# A minibinder against an alphaproteobacterial metallophosphoesterase

The target was a metallophosphoesterase from Alphaproteobacteria.

Target sequence: MTLWLTSDTHFGHASVIAMCDRPFADAEEMDAALTERWNALVRPRDTVWHLGDFSLGPKGTAERRFRRLNGSIHLVRGNHDGDDVVKGCAWASVRDLASQRVAGVRLTLCHYPMLAWPGSAHNRDGRVATVMAHGHVHGTPRNARVPHLDPCRVDVGVDMQGYQPVAAEALVAAVQIAVDIQST

Starting binder sequence: DDDDDEDDEAEAAAFSAMPLNIQEELIKTLEEKLDNSKDKKKRKKLKKRLKRLIKVYNKKKKLAKR

All structures and effects on binding described here came from computation, and none was measured in an experiment.

## The ends of the binder

The first trial, Leu63Thr in the binder's third helix, was computed to be unfavorable. Leu63 had rested against target Gly162 and hydrogen-bonded through its backbone to target Arg37. The shorter, more polar threonine kept the bond but lost the packing, a possible cost even though binder Ala64 now met target Tyr163.

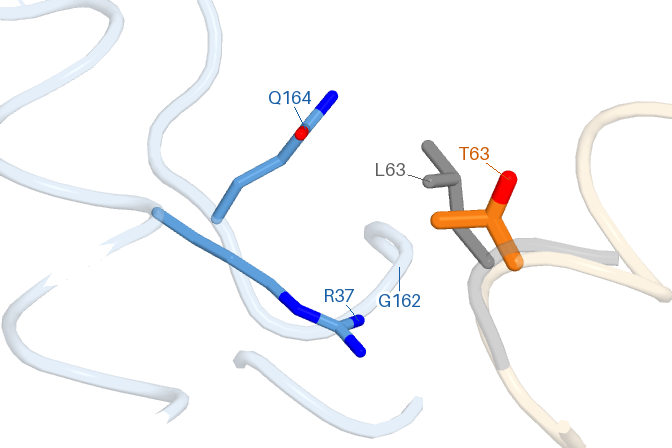
Leu63Thr beside target Arg37, Gly162 and Gln164, with the old side chain gray, the new one orange and target residues blue. These views use one predicted model apiece and draw its polar contacts as dashes; the text follows the consensus of the predictions, so the two can differ.

Asp5Glu, in the first helix, left predicted affinity essentially unchanged. Neither acidic side chain made a lasting contact with the target, and the starting design remained the parent sequence.

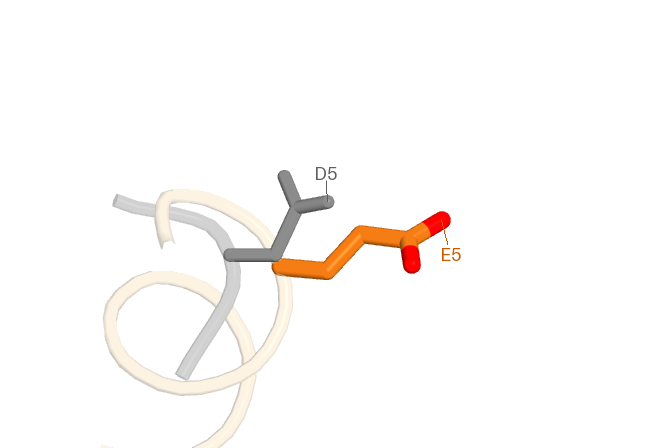
Asp5Glu, with no target residue close enough to be drawn.

## The target helix around Ile181 and its flanks

Leu26Ala/Leu63Lys/Arg66Asp was neutral by the score and was not kept. In the second helix, Leu26 had covered target Ala178, Ile181 and Gln182, whereas alanine reached only Ile181. Lys63 preserved the backbone bond to target Arg37 but lost Gly162, and the terminal residue went from grazing target Pro23 to grazing Arg37. New packing of binder Met18 on target Ile177, and of binder Ala64 on target Tyr163, may have compensated. Losing the Gly162 contact therefore did not always bring a net penalty.

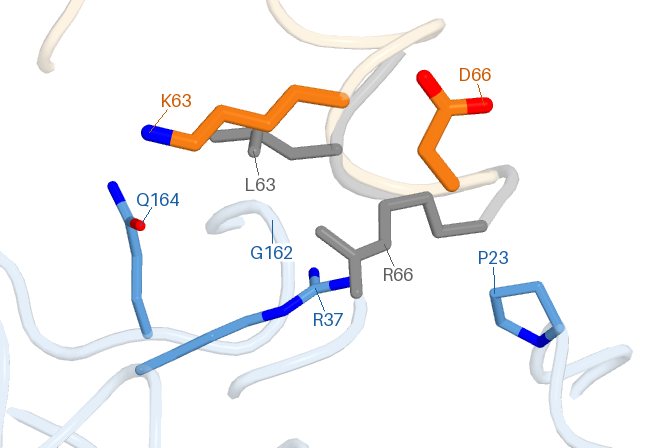
Leu63Lys and Arg66Asp with target Pro23, Arg37, Gly162 and Gln164.

Predicted affinity was far lower for Pro19Tyr/Leu26Lys/Lys60Tyr, which could not be placed reliably on the target. In the parent sequence, Pro19 lay in a loop against target Val154, Asp155 and Met160, while Lys60 hydrogen-bonded to target Gln161. The edits replaced a compact, rigid loop residue with a large ring, put charge beside target Ile181 and removed the amine at position 60. Any of these could have contributed.

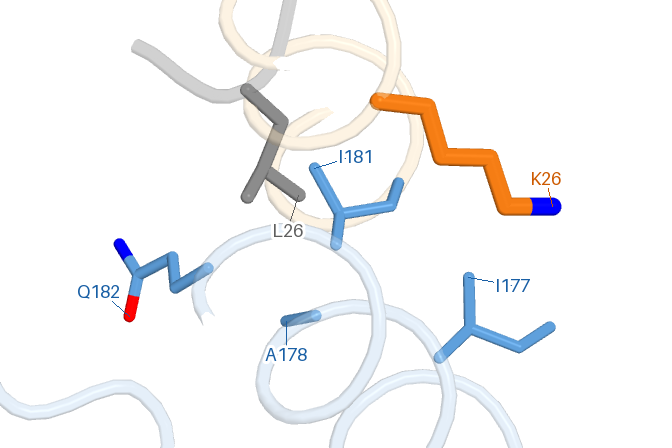
Leu26Lys, laid onto the parent sequence's pose, with target Ile177, Ala178, Ile181 and Gln182.

Leu26Arg alone was inferior by the score. Arginine retained leucine's partners, reached target Pro151, and formed hydrogen bonds to target Gln182 and the Ala178 backbone. One inference is that these bonds did not repay the cost of stripping water from a charged group on a largely nonpolar patch. That would fit both the tolerated alanine and the poorly faring lysine variant.

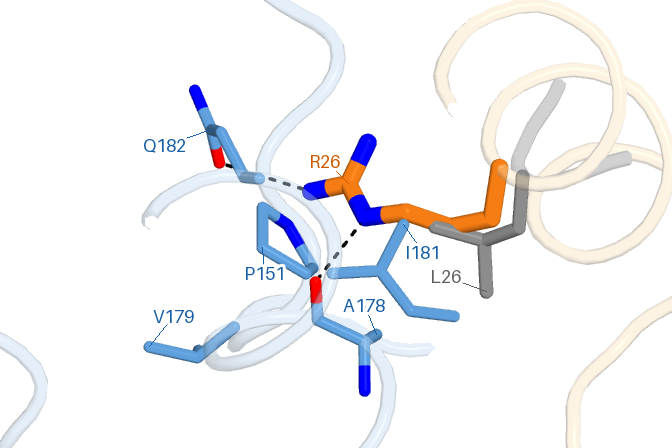
Leu26Arg among target Pro151, Ala178, Val179, Ile181 and Gln182.

Leu30Phe, one helical turn along, made no appreciable difference to the score and was set aside. The ring packed on target Ile181 as leucine had, suggesting that either large hydrophobic side chain could serve. Elsewhere, binder Phe15 and Met18 gained contacts with the same target helix, while binder Glu11 and Ala14 lost their contacts with Ile177 and Ala173, respectively.

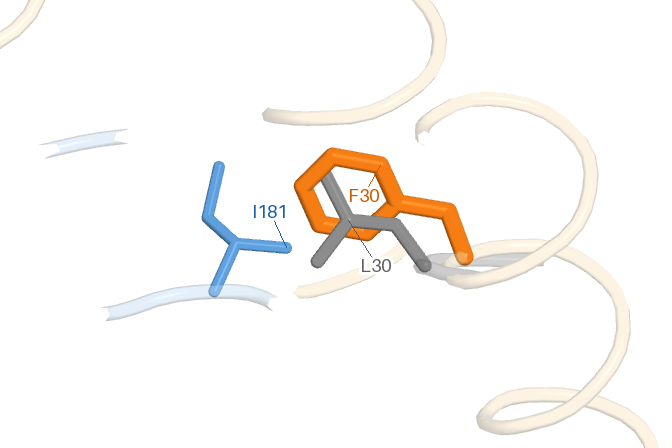
Leu30Phe next to target Ile181.

Ile22Leu, early in the second helix, was computed to be favorable and became the parent sequence. Isoleucine had no stable partner, but leucine packed on target Pro151, and binder Met18 gained contact with target Ile177. Leucine branches one carbon farther from the backbone than its isomer, which probably let it meet the nonpolar proline ring.

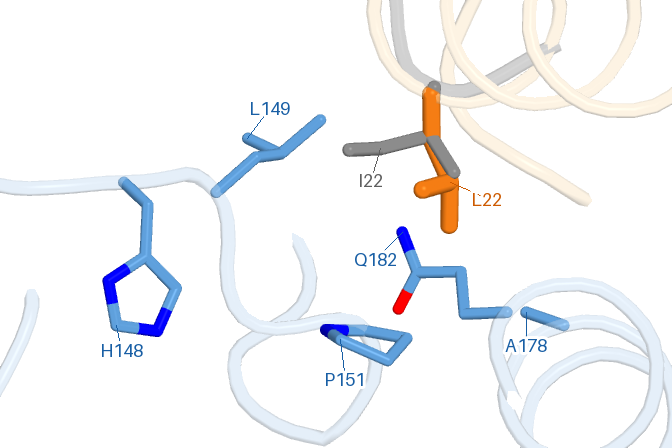
Ile22Leu near target His148, Leu149, Pro151, Ala178 and Gln182.

The next trial, Glu11Met/Leu30Val/Lys33Arg, gave lower predicted affinity. Met11 lay on target Ile177 as glutamate had, but the shorter Val30 only brushed target Ile181. Lys33 had hydrogen-bonded to the target backbone at Ile181 and Ser183. Arginine bonded to it at Ile181, Gln182 and Thr184, and also engaged the Thr184 side chain. Thinner hydrophobic cover at position 30 may have outweighed these polar contacts, although no edit was isolated.

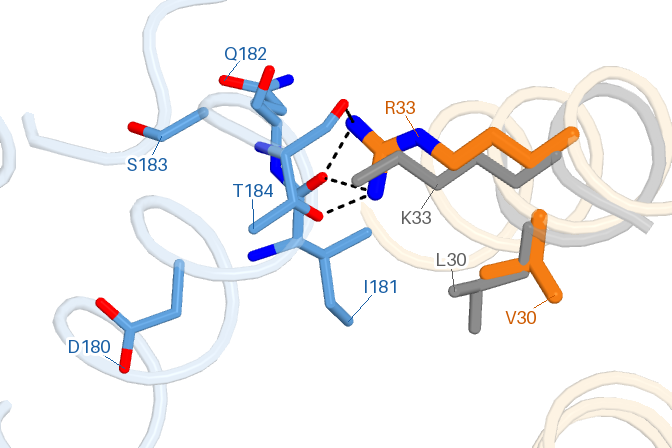
Lys33Arg and Leu30Val beside the target segment from Asp180 to Thr184.

Lys42Glu was computed to be neutral and was not retained. This charge reversal fell at a third-helix position with no persistent target contact before or after. A new hydrogen bond from binder Lys33 to the backbone of target Thr184 brought no evident benefit.

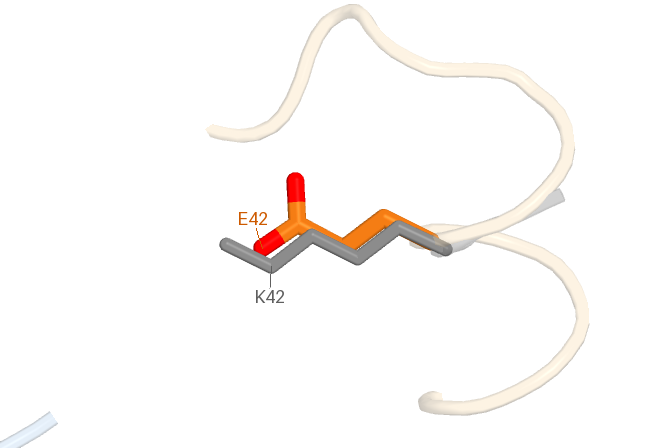
Lys42Glu, with no target residue near enough to appear.

## The surface around target Ala174 and Met160

Ala14Met/Lys60Met/Arg66Gly was far inferior by the score, and no dependable binding arrangement emerged. Binder Ala14 had sat against target Ala173 and Ala174, a close helix-to-helix fit that may have left no room for methionine. Met60 could not reproduce lysine's hydrogen bond to target Gln161, whereas Arg66 had only skimmed target Pro23 and Phe24. Crowding and the missing bond were both plausible causes, but the trial did not separate them.

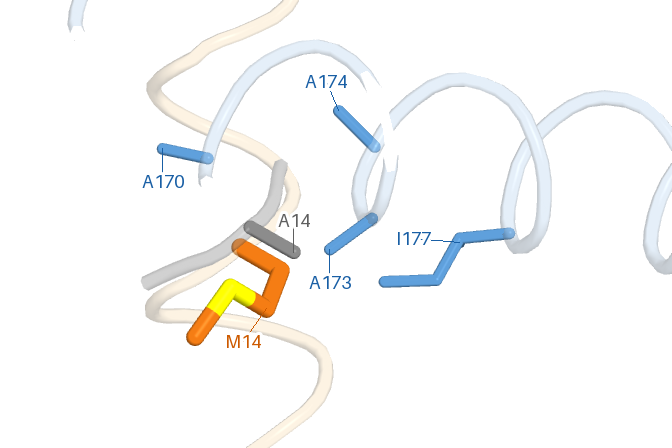
Ala14Met facing target Ala170, Ala173, Ala174 and Ile177.

Predicted affinity was higher with Met18Leu/Asn21Tyr/Lys65Gln, and all three edits passed into the parent sequence. Asn21 had touched target Met160 and hydrogen-bonded to the Gly139 backbone. Tyrosine instead packed on target Leu149, Asp155 and Met160 and bonded to the backbone of Arg153 and Asp155, its ring and hydroxyl apparently suiting a nonpolar surface beside a strand.

In the binder's loop, Met18 had contacted target Ala174, Ile177 and Ala178, while Leu18 settled on Ala174 and Val175. Binder Pro19 lost contact with target Asp155, and position 65 remained at the fringe of target Pro23. Tyr21 showed the most striking change in contacts, but the gain could be credited only to the combination.

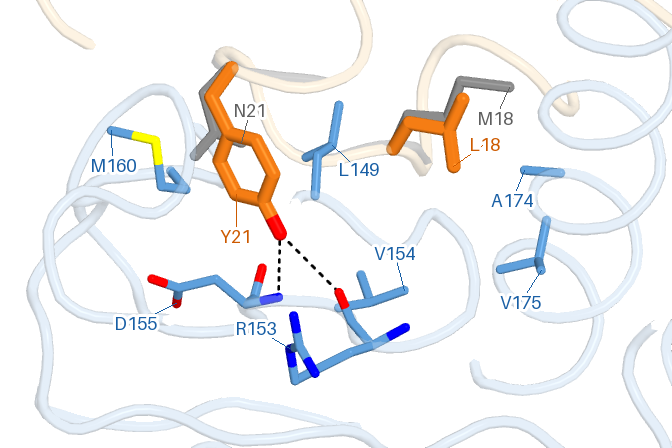
Asn21Tyr and Met18Leu with target Leu149, Arg153, Val154, Asp155, Met160, Ala174 and Val175.

Glu11Gln/Leu18Gln/Tyr21Phe was computed to be strongly unfavorable, leaving the binder's position uncertain. Gln18 introduced a polar amide where leucine had covered target Ala174 and Val175, and Phe21 lacked the hydroxyl that presumably bonded to the target strand. Gln11 removed a charge beside target Ile177. The first two changes offered the readier chemical explanations, though neither was tested alone.

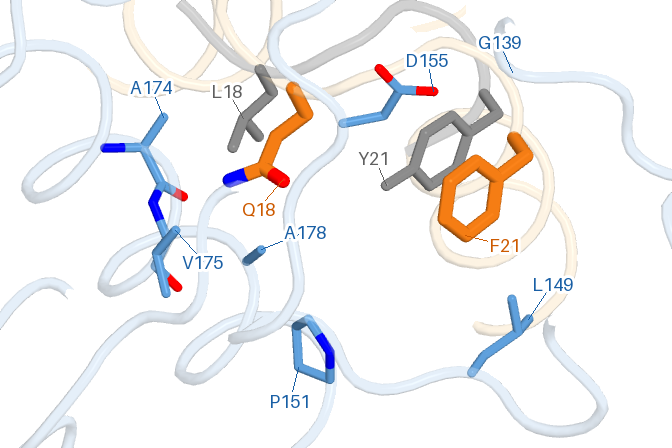
Tyr21Phe and Leu18Gln with target Gly139, Leu149, Pro151, Asp155, Ala174, Val175 and Ala178.

Leu22Glu was inferior by the score. Where leucine had packed on target Pro151, glutamate made only glancing contact with Pro151 and Ala178. Binder Tyr21 also lost its hydrogen bonds to the target backbone, Leu18 shifted from target Val175 to Ala178, and Ala17 met target Leu171. A carboxylate seemed both to suit this nonpolar spot poorly and to unsettle its neighbors.

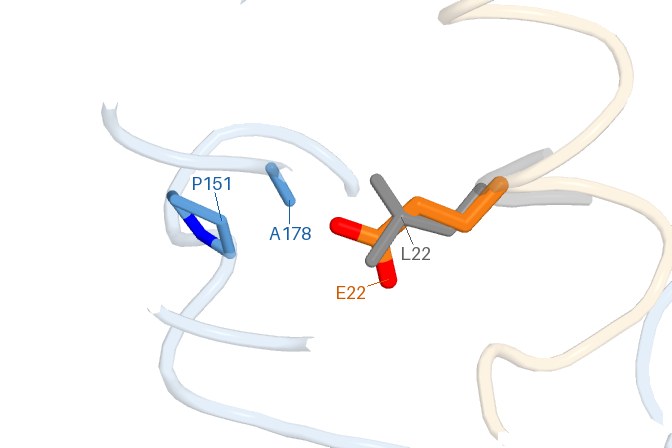
Leu22Glu beside target Pro151 and Ala178.

## The binder's outer surface and first helix

Glu6Ala/Asp7Ala/Lys51Gln left predicted affinity about level and was not adopted. It removed charges from the first and third helices, at positions where neither the old nor the new side chains steadily touched the target.

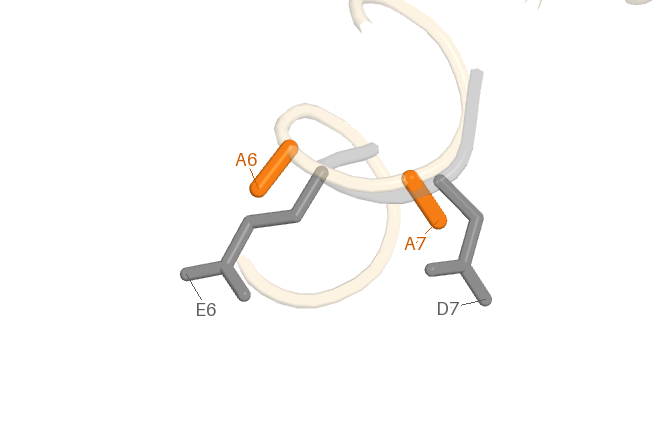
Glu6Ala and Asp7Ala, with no target residue within drawing range.

Glu11Asp was neutral by the score, so the parent sequence stood. The shorter aspartate scarcely reached target Ile177, on which glutamate had packed, and binder Ala14 lost contact with target Ala173. These peripheral contacts apparently contributed little.

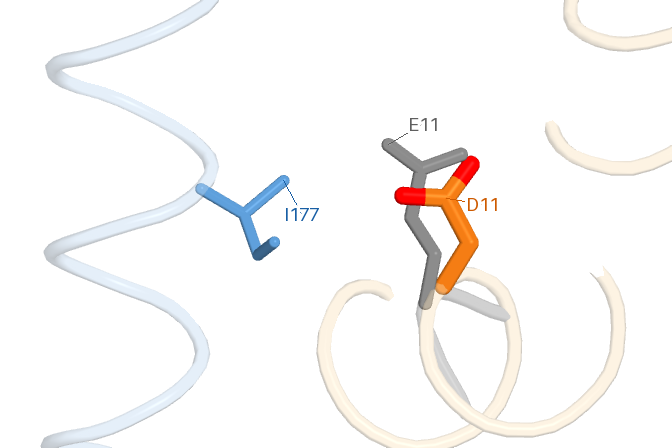
Glu11Asp next to target Ile177.

## What the target favored

The best design carried Met18Leu/Asn21Tyr/Ile22Leu/Lys65Gln. It had a confidently modelled interface and higher predicted affinity than the starting design.

Final binder sequence: DDDDDEDDEAEAAAFSALPLYLQEELIKTLEEKLDNSKDKKKRKKLKKRLKRLIKVYNKKKKLAQR

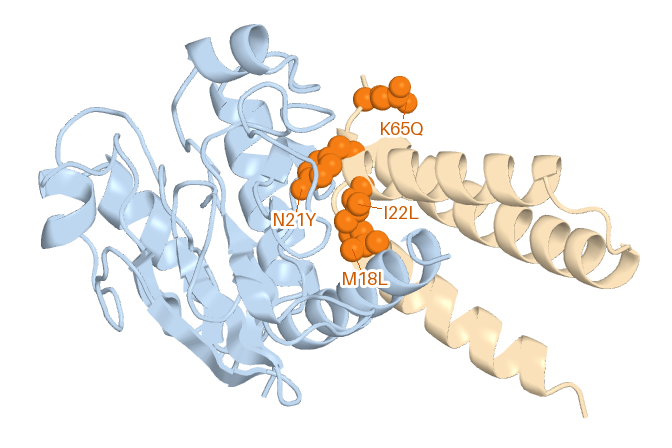
The final complex, with the target pale blue, the binder pale orange and side chains that differ from the start as orange spheres.

The predictions favored an interface centered on binder residues 18 to 22. The best-supported choice was leucine at 22, against target Pro151. Beside it, the preferred combination had hydrophobic Leu18 on target Ala174 and Val175, and Tyr21 supplying both a ring and hydrogen bonds to the target strand. Compact Pro19 lay on target Val154 and Met160, and Leu20 formed a backbone-to-backbone bond with Met160.

Along the target helix, the predictions favored nonpolar side chains at binder position 26 and leucine or phenylalanine at 30, covering Ile181. They were also consistent with keeping a small residue at 14 and a hydrogen-bonding lysine at 60, though that evidence came only from combined edits. Leucine was preferred to threonine at 63.

The clearest things to avoid were glutamate at 22 and arginine at 26. Bulk at 14 or 19, polarity at 18, a short side chain at 30 and loss of the hydroxyl at 21 were suspect. Added hydrogen bonds did not guarantee higher predicted affinity, and the charge changes tried away from the interface made little difference.